Scientist: What surface does the binder cover? The target is an XRE family transcriptional regulator from bacteria, possibly just one domain, and the binder is a nanobody.

Target sequence: MSRPRIPVDTAKARALGETLREFRKELGLSQEEYAFRCGLDRTYVSGVERGVRNPTFQVICRFAATLDVNLESFFRQVDSRLDS

Starting binder: QVQLQESGGGLVQAGGSLRLSCTYSGQILDTYAFGWFRQAPGKERETVATILVKLGVTQYADAVKGRFTISRDNAKDTVYLEMNSLKPEDTAVYYCASGRGGGSLRKVLNWGQGTQVTVSS

Folding the sequences together gives this model.
């Protein structure tokens, strides 16, 4: 039994992906290195960064943990990309 | 090879404010973050606040949120800790640090000498 899907909010998906990419680049990590540390494949990380994948909350938590950034700081950066 | 020098510590009454400064010099190529740590007598050194070098993202310990602000002035090669609404529990030696290990500065490469902050009731 499936629930109705909520449409993807492309603005939020892009803001999330840009945030992830900029944090990853701050640490000097390639998509491949970062995906390895997250236990994910590079194609998935690339898709999230481009805003074409909608990761679960648990995956977002893994992203933030691997960046060593708390969720408050991570989502503050997401919000900054939505307000401008 | 980053050298760190703290200043601005001292004695202040509860409710008061202090601004700590940390001047850094040397190569910062391997530095992803700066931070302030503190150590009270008989306690382990704990993270207070961190700031990422490029993105400027800040993070704070729960105990200091809303009262302390970390910032960096690139033109002066200085990291600041603005401390407001100080409590006796904030009494500690405060250390400036630089290093890596993500946004929480888990891998400290350099420490300053420390500056004493004492908050009287």
């Amino acid at each position: 039994m499936s629930r109705p899907r909520i449409p993807v909010d492309t603005a939020k998906a892009r803001a999330l992906g840009e945030t992830l990419r900029e944090f990853r680049k701050e640490l000097g990590l390639s998509q491949e290195e970062y995906a390895f540390r997250c236990g994910l494949d590079r194609t998935y990380v690339s898709g999230v960064e481009r805003g074409v994948r909608n990761p679960t909350f648990q995956v977002i938590c893994r992203f933030a943990a691997t960046l060593d950034v708390n969720l408050e700081s991570f989502f503050r950066q997401v919000d900054s990309r939505l307000d401008s | 090879q980053v050298q760190l020098q703290e200043s601005g510590g001292g004695l202040v009454q509860a409710g008061g404010s202090l601004r700590l400064s940390c001047t850094y010099s040397g190569q910062i190529l391997d530095t992803y973050a700066f931070g302030w740590f503190r150590q009270a007598p008989g306690k382990e050194r704990e993270t207070v606040a961190t700031i990422l070098v490029k993105l400027g993202v800040t993070q704070y310990a729960d105990a200091v949120k809303g009262r302390f602000t970390i910032s960096r002035d690139n033109a002066k090669d200085t990291v600041y800790l603005e401390m407001n609404s100080l409590k006796p529990e904030d009494t500690a030696v405060y250390y400036c640090a630089s290093g890596r290990g993500g946004g929480s500065l888990r891998k400290v490469l350099n420490w300053g000498q420390g500056t004493q902050v004492t908050v009287s009731s």

Colleague: A patch of helices and loops, where the target's hydrophobic F23, L27, L67 and V69 mix with charged E22, E26, R37 and D68 and polar S73 and Q77. Numbering is sequential along each chain, not by an antibody scheme. Every structure and outcome here is a computed prediction, untested by experiment.

Scientist: The starting binder has no reliable pose, so its contacts are unknown. Does Y32W/G102W/S104G, in CDR1 and CDR3, leave predicted binding unchanged?

Colleague: No, it goes down. The mutant also lacks a reliable pose, so no contact explains why.

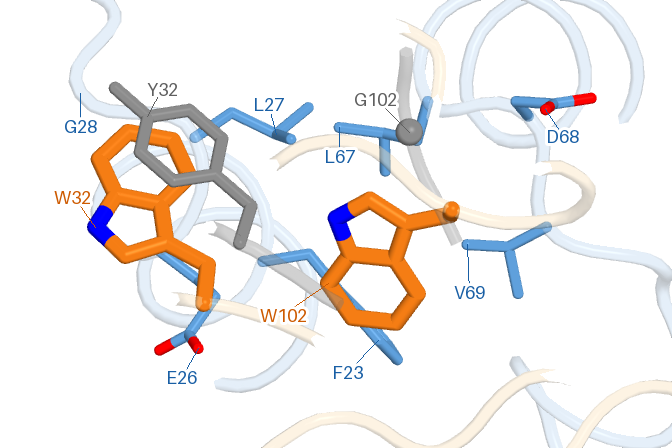
Binder substitutions Y32W and G102W near target F23, L27 and D68, with old side chains gray, new ones orange and target residues blue. Dashes in these pictures mark polar contacts in a single prediction; a bond that most other predictions lack is treated as absent in the text.

Scientist: Assume L55Y/T58S/G101H, in CDR2 and CDR3, were introduced instead. Is binding predicted to drop?

Colleague: Yes. Again there is no dependable pose to interpret.

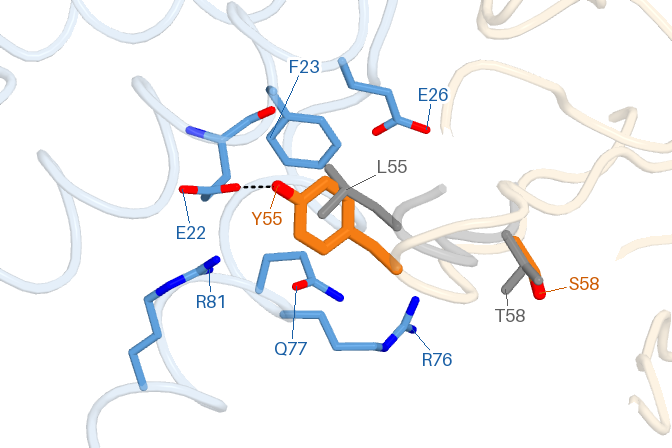
Binder L55Y and T58S near target E22, F23 and Q77.

Scientist: I'm thinking about K54S/L55H/R106N, in the same loops. Worth it?

Colleague: Probably not; binding is predicted to fall. Two positive charges go, which might matter near an acidic patch, but the pose stays uncertain.

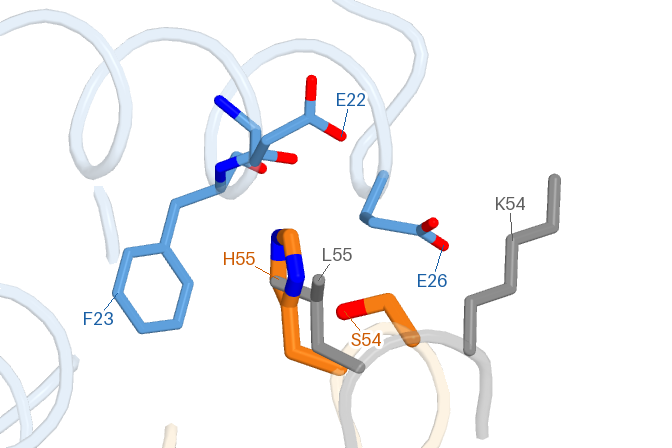
Binder L55H and K54S near target E22, F23 and E26.

Scientist: Does G102L alone, in CDR3, leave predicted binding unchanged?

Colleague: No, it goes up, and this becomes the running best. A confident pose appears, with a backbone hydrogen bond between binder L102 and target D68. Replacing flexible glycine may help the loop settle.

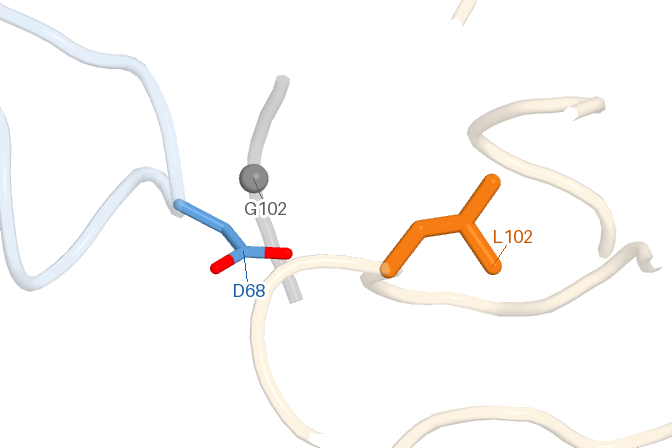
Binder G102L beside target D68.

Scientist: Binder L55 now rests against target E22 and F23, and L102 has that hydrogen bond. Assume L55I/L102F were introduced. Is binding predicted to drop?

Colleague: Yes, and the pose becomes uncertain. Both positions stay hydrophobic, so shape may be the trouble: isoleucine's early branch, phenylalanine's ring, or both.

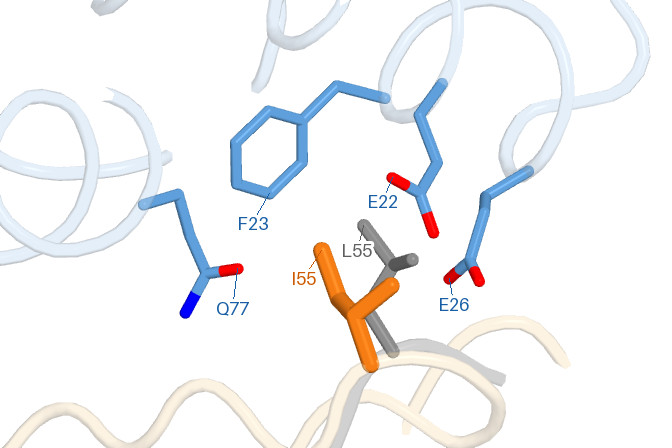
Binder L55I near target E22, F23 and E26.

Scientist: I'm thinking about K54R/L55M/G56P in CDR2. K54 lies against target E26, with a backbone hydrogen bond, L55 touches E22 and F23, and G56 has no lasting contact. Worth it?

Colleague: Probably, yes. A gain is predicted, so all three carry forward. R54 forms a salt bridge with target E26, M55 extends its reach to E26, and P56 meets target Q77 through packing and a backbone hydrogen bond. Binder K107 also reaches target D68, while binder T58 loses a hydrogen bond to target S73. Charge pairing, methionine's pliability and proline's stiffness could each contribute.

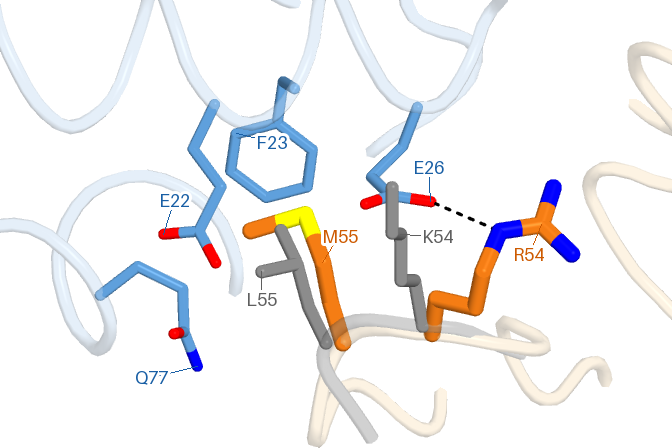
Binder L55M and K54R near target E22, F23 and E26.

Scientist: Binder Y32 lies against target E26 and L27 and hydrogen-bonds to the L67 backbone. M55 covers target E22, F23 and E26, and V57 touches F23 and Q77. Does Y32H/M55W/V57S leave predicted binding unchanged?

Colleague: No, it goes down sharply, leaving no reliable pose. Histidine may fall short of the hydrogen bond, tryptophan may crowd the helix, and serine offers less hydrophobic surface.

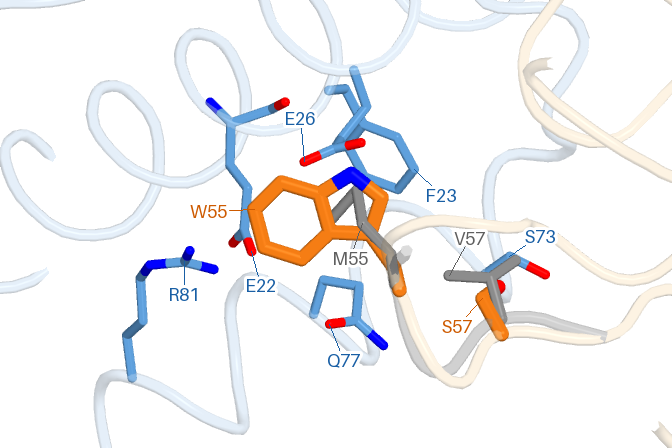
Binder M55W and V57S near target E22, F23 and Q77.

Scientist: In CDR3, G99 and S104 have no lasting contacts, and G103 only grazes target D68. Assume G99K/G103D/S104V were introduced. Is binding predicted to drop?

Colleague: No, it's predicted to rise, giving a new running best. K99 forms a salt bridge with target D68, V104 nestles against L27 and D68, and D103 makes no stable contact. Binder L105 reaches target R37 and T66, while binder Q59 and K107 lose their contacts with D68. Added hydrophobic packing and charge pairing are both plausible reasons.

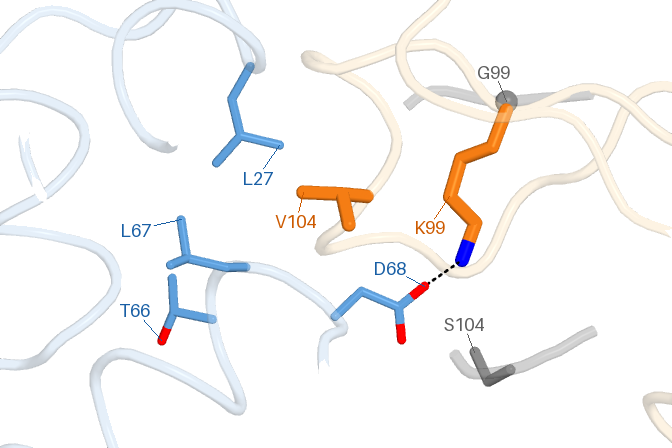
Binder S104V and G99K near target L27, T66 and D68.

Scientist: I'm thinking about R54K/L102A/V104L. R54 pairs with target E26, L102 now skims target L27, G28 and L29, and V104 sits on L27 and D68. Worth it?

Colleague: Probably not; binding is predicted to fall steeply. L104 adds target L67, but K54 touches E26 without the salt bridge, A102 holds no contact, and binder Y32 slips off E26. The weaker grip on that glutamate may be part of the cost.

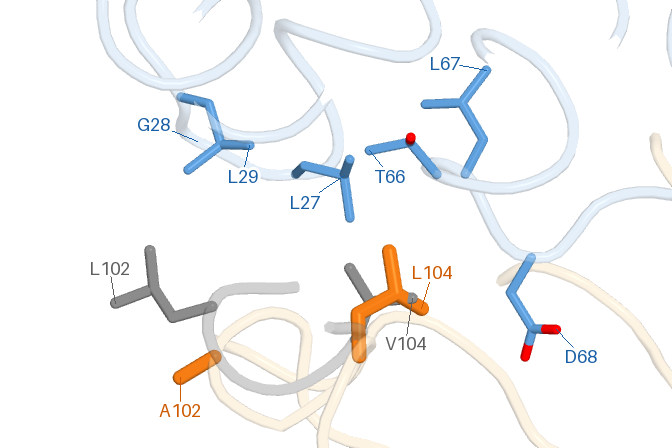
Binder V104L and L102A near target L27, L67 and D68.

Scientist: R106 and L109, both in CDR3, make no lasting contact. Does R106S/L109E leave predicted binding unchanged?

Colleague: Yes, about unchanged, so the running best stays. Neither new residue engages the target, which probably explains it, although binder Q59 regains a hydrogen bond to the backbone of target D68.

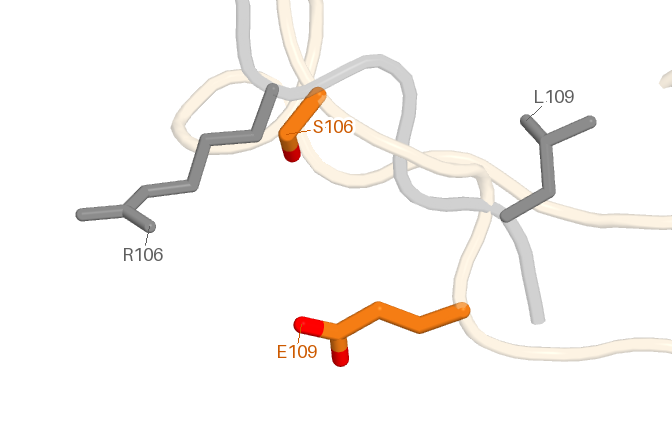
Binder R106S and L109E, with no target residue close enough to draw.

Scientist: Q59, in CDR2, touches target V69 and S73 and hydrogen-bonds to N70 and S73. R54 has its salt bridge and L102 its light contacts. Assume R54N/Q59L/L102F were introduced. Is binding predicted to drop?

Colleague: Yes, greatly, with no trustworthy pose left. Asparagine has no charge and leucine's side chain cannot hydrogen-bond, so two polar anchors probably go. The ring at 102 may add to the damage.

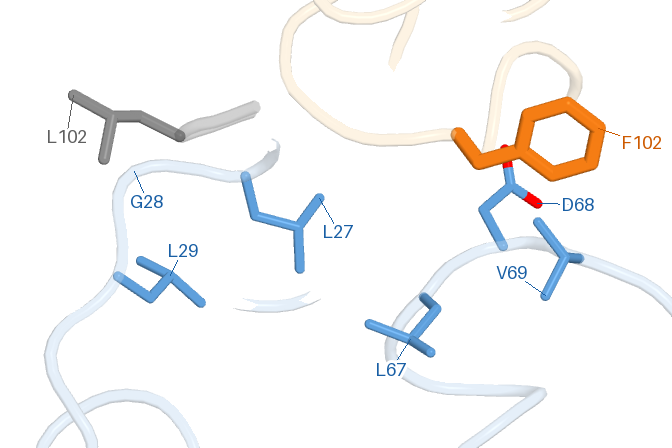
Binder L102F near target L27, G28 and L29.

Scientist: I'm thinking about G101A alone, where the CDR3 glycine just brushes target L27. Worth it?

Colleague: Probably not; binding is predicted to fall. A101 does pack against L27, so the contacts don't explain it. Perhaps the loop needs glycine's backbone freedom here.

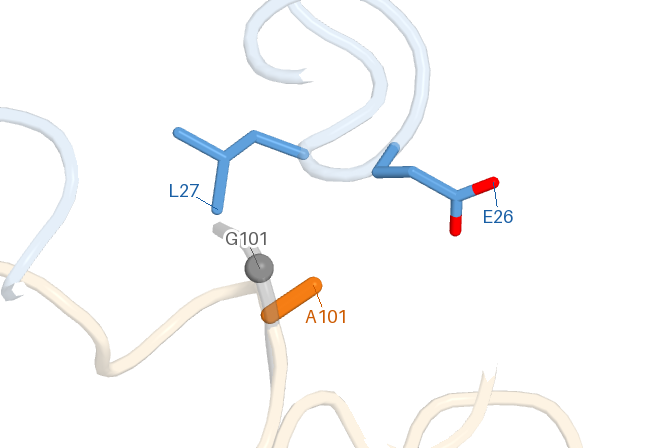
Binder G101A near target E26 and L27.

Scientist: Y32 contacts target E26, L27 and the L67 backbone, and L105 rests on target R37 and T66. Does Y32T/L105K leave predicted binding unchanged?

Colleague: No, it goes far down, and the pose is no longer dependable. Threonine likely lacks tyrosine's reach, and lysine would bring a positive charge beside target R37.

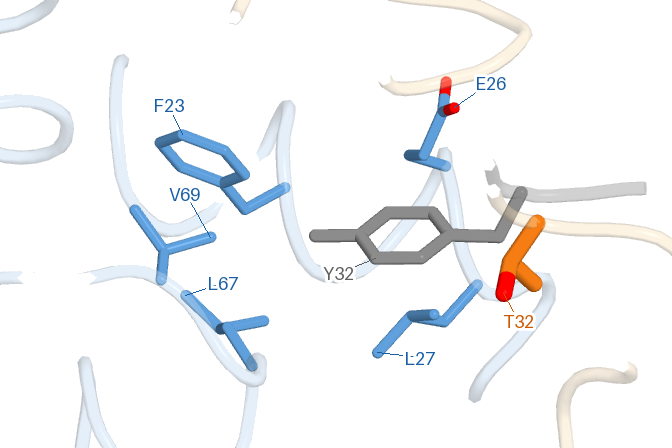
Binder Y32T near target E26, L27 and L67.

Scientist: Take those same two residues, plus V57, which sits on target F23 and Q77. Assume Y32W/V57I/L105F were introduced. Is binding predicted to drop?

Colleague: Yes, by a lot. W32 keeps its contacts and adds target F23, I57 keeps valine's partners, and F105 adds target L29 and Y34. There are further gains at target L67 and D68. But binder L52 leaves target F23, the R54 salt bridge breaks, and P56 loses its hydrogen bond to target Q77. The extra bulk may push CDR2 out of place.

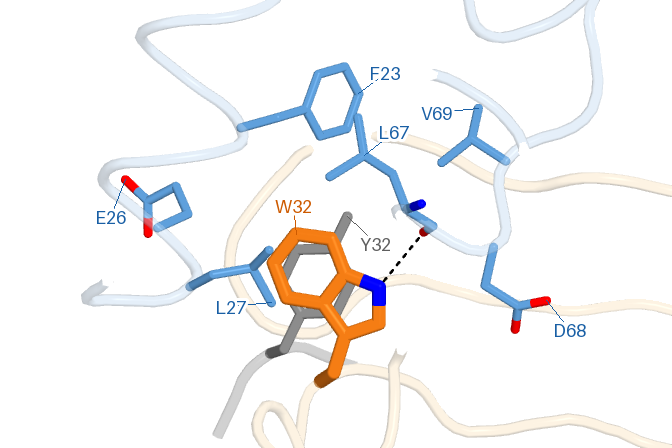
Binder Y32W near target F23, L27 and L67.

Scientist: I'm thinking about T58S/L109E. T58 only grazes target S73, and L109 has no lasting contact. Worth it?

Colleague: Probably, yes. A gain is predicted, and this becomes the running best. S58 still grazes S73, and E109 stays clear of the target. Binder Q59 regains its hydrogen bond to the target's D68 backbone, while binder K99 loses its salt bridge. That hydrogen bond also appeared with R106S/L109E without a gain, so the contacts leave this result unexplained.

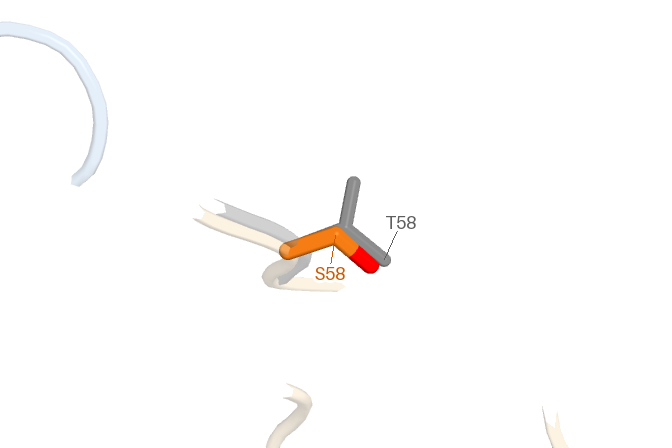
Binder T58S, with no target residue close enough to draw.

Scientist: Y32 still contacts target E26, L27 and L67, P56 holds target Q77, and L102 now has a backbone hydrogen bond with target R37. Does Y32F/P56L/L102Y leave predicted binding unchanged?

Colleague: No, it goes down heavily, with no credible pose. Phenylalanine lacks the hydroxyl that presumably bonds to L67, leucine frees the backbone that proline constrained, and 102 again takes a ring. Any of these could be responsible.

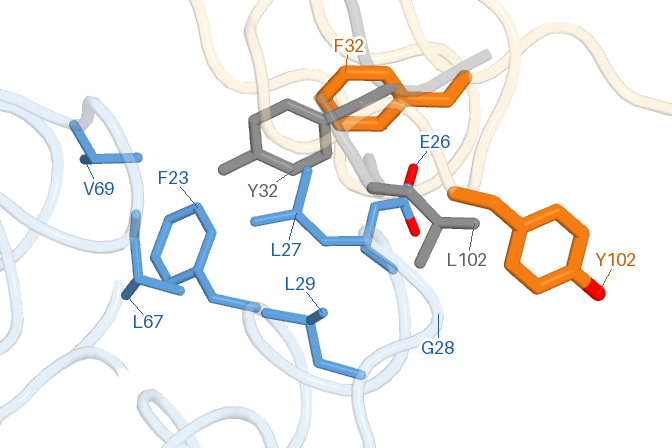
Binder Y32F and L102Y near target L27, L29 and L67.

Scientist: Which design is best overall?

Colleague: The T58S/L109E mutant, which also carries G102L, K54R/L55M/G56P and G99K/G103D/S104V. It has a confident interface and is predicted to bind far better than the start.

Final binder: QVQLQESGGGLVQAGGSLRLSCTYSGQILDTYAFGWFRQAPGKERETVATILVRMPVSQYADAVKGRFTISRDNAKDTVYLEMNSLKPEDTAVYYCASKRGLDVLRKVENWGQGTQVTVSS

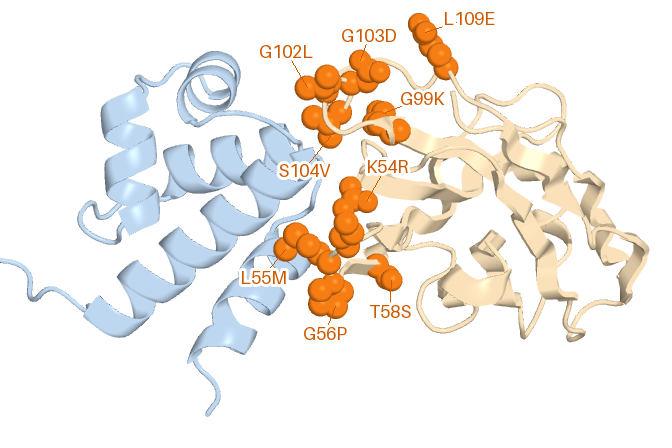
The final complex, with the target pale blue, the binder pale orange and side chains that differ from the start as orange spheres.

Scientist: So what does this target want from a binder?

Colleague: The predictions favor hydrophobic side chains of moderate size, flanked by polar anchors. Binder L52, M55 and V57 cover target F23, V104 lies on target L27 and D68, and L105 on target T66. Tyrosine at binder 32 combines packing with a hydrogen bond to the target's L67 backbone. Arginine at 54 pairs with target E26, proline at 56 meets target Q77, and glutamine at 59 hydrogen-bonds to target D68, N70 and S73.

In CDR3, they favor leucine over glycine at 102 and glycine over alanine at 101, the only preferences shown by single substitutions. They disfavor mutants that replace Y32, take arginine from 54, or put aromatic rings at 55, 102 or 105, though those changes always came with others. Above all, they argue against adding contacts at the expense of CDR2's hold on target F23, E26 and Q77.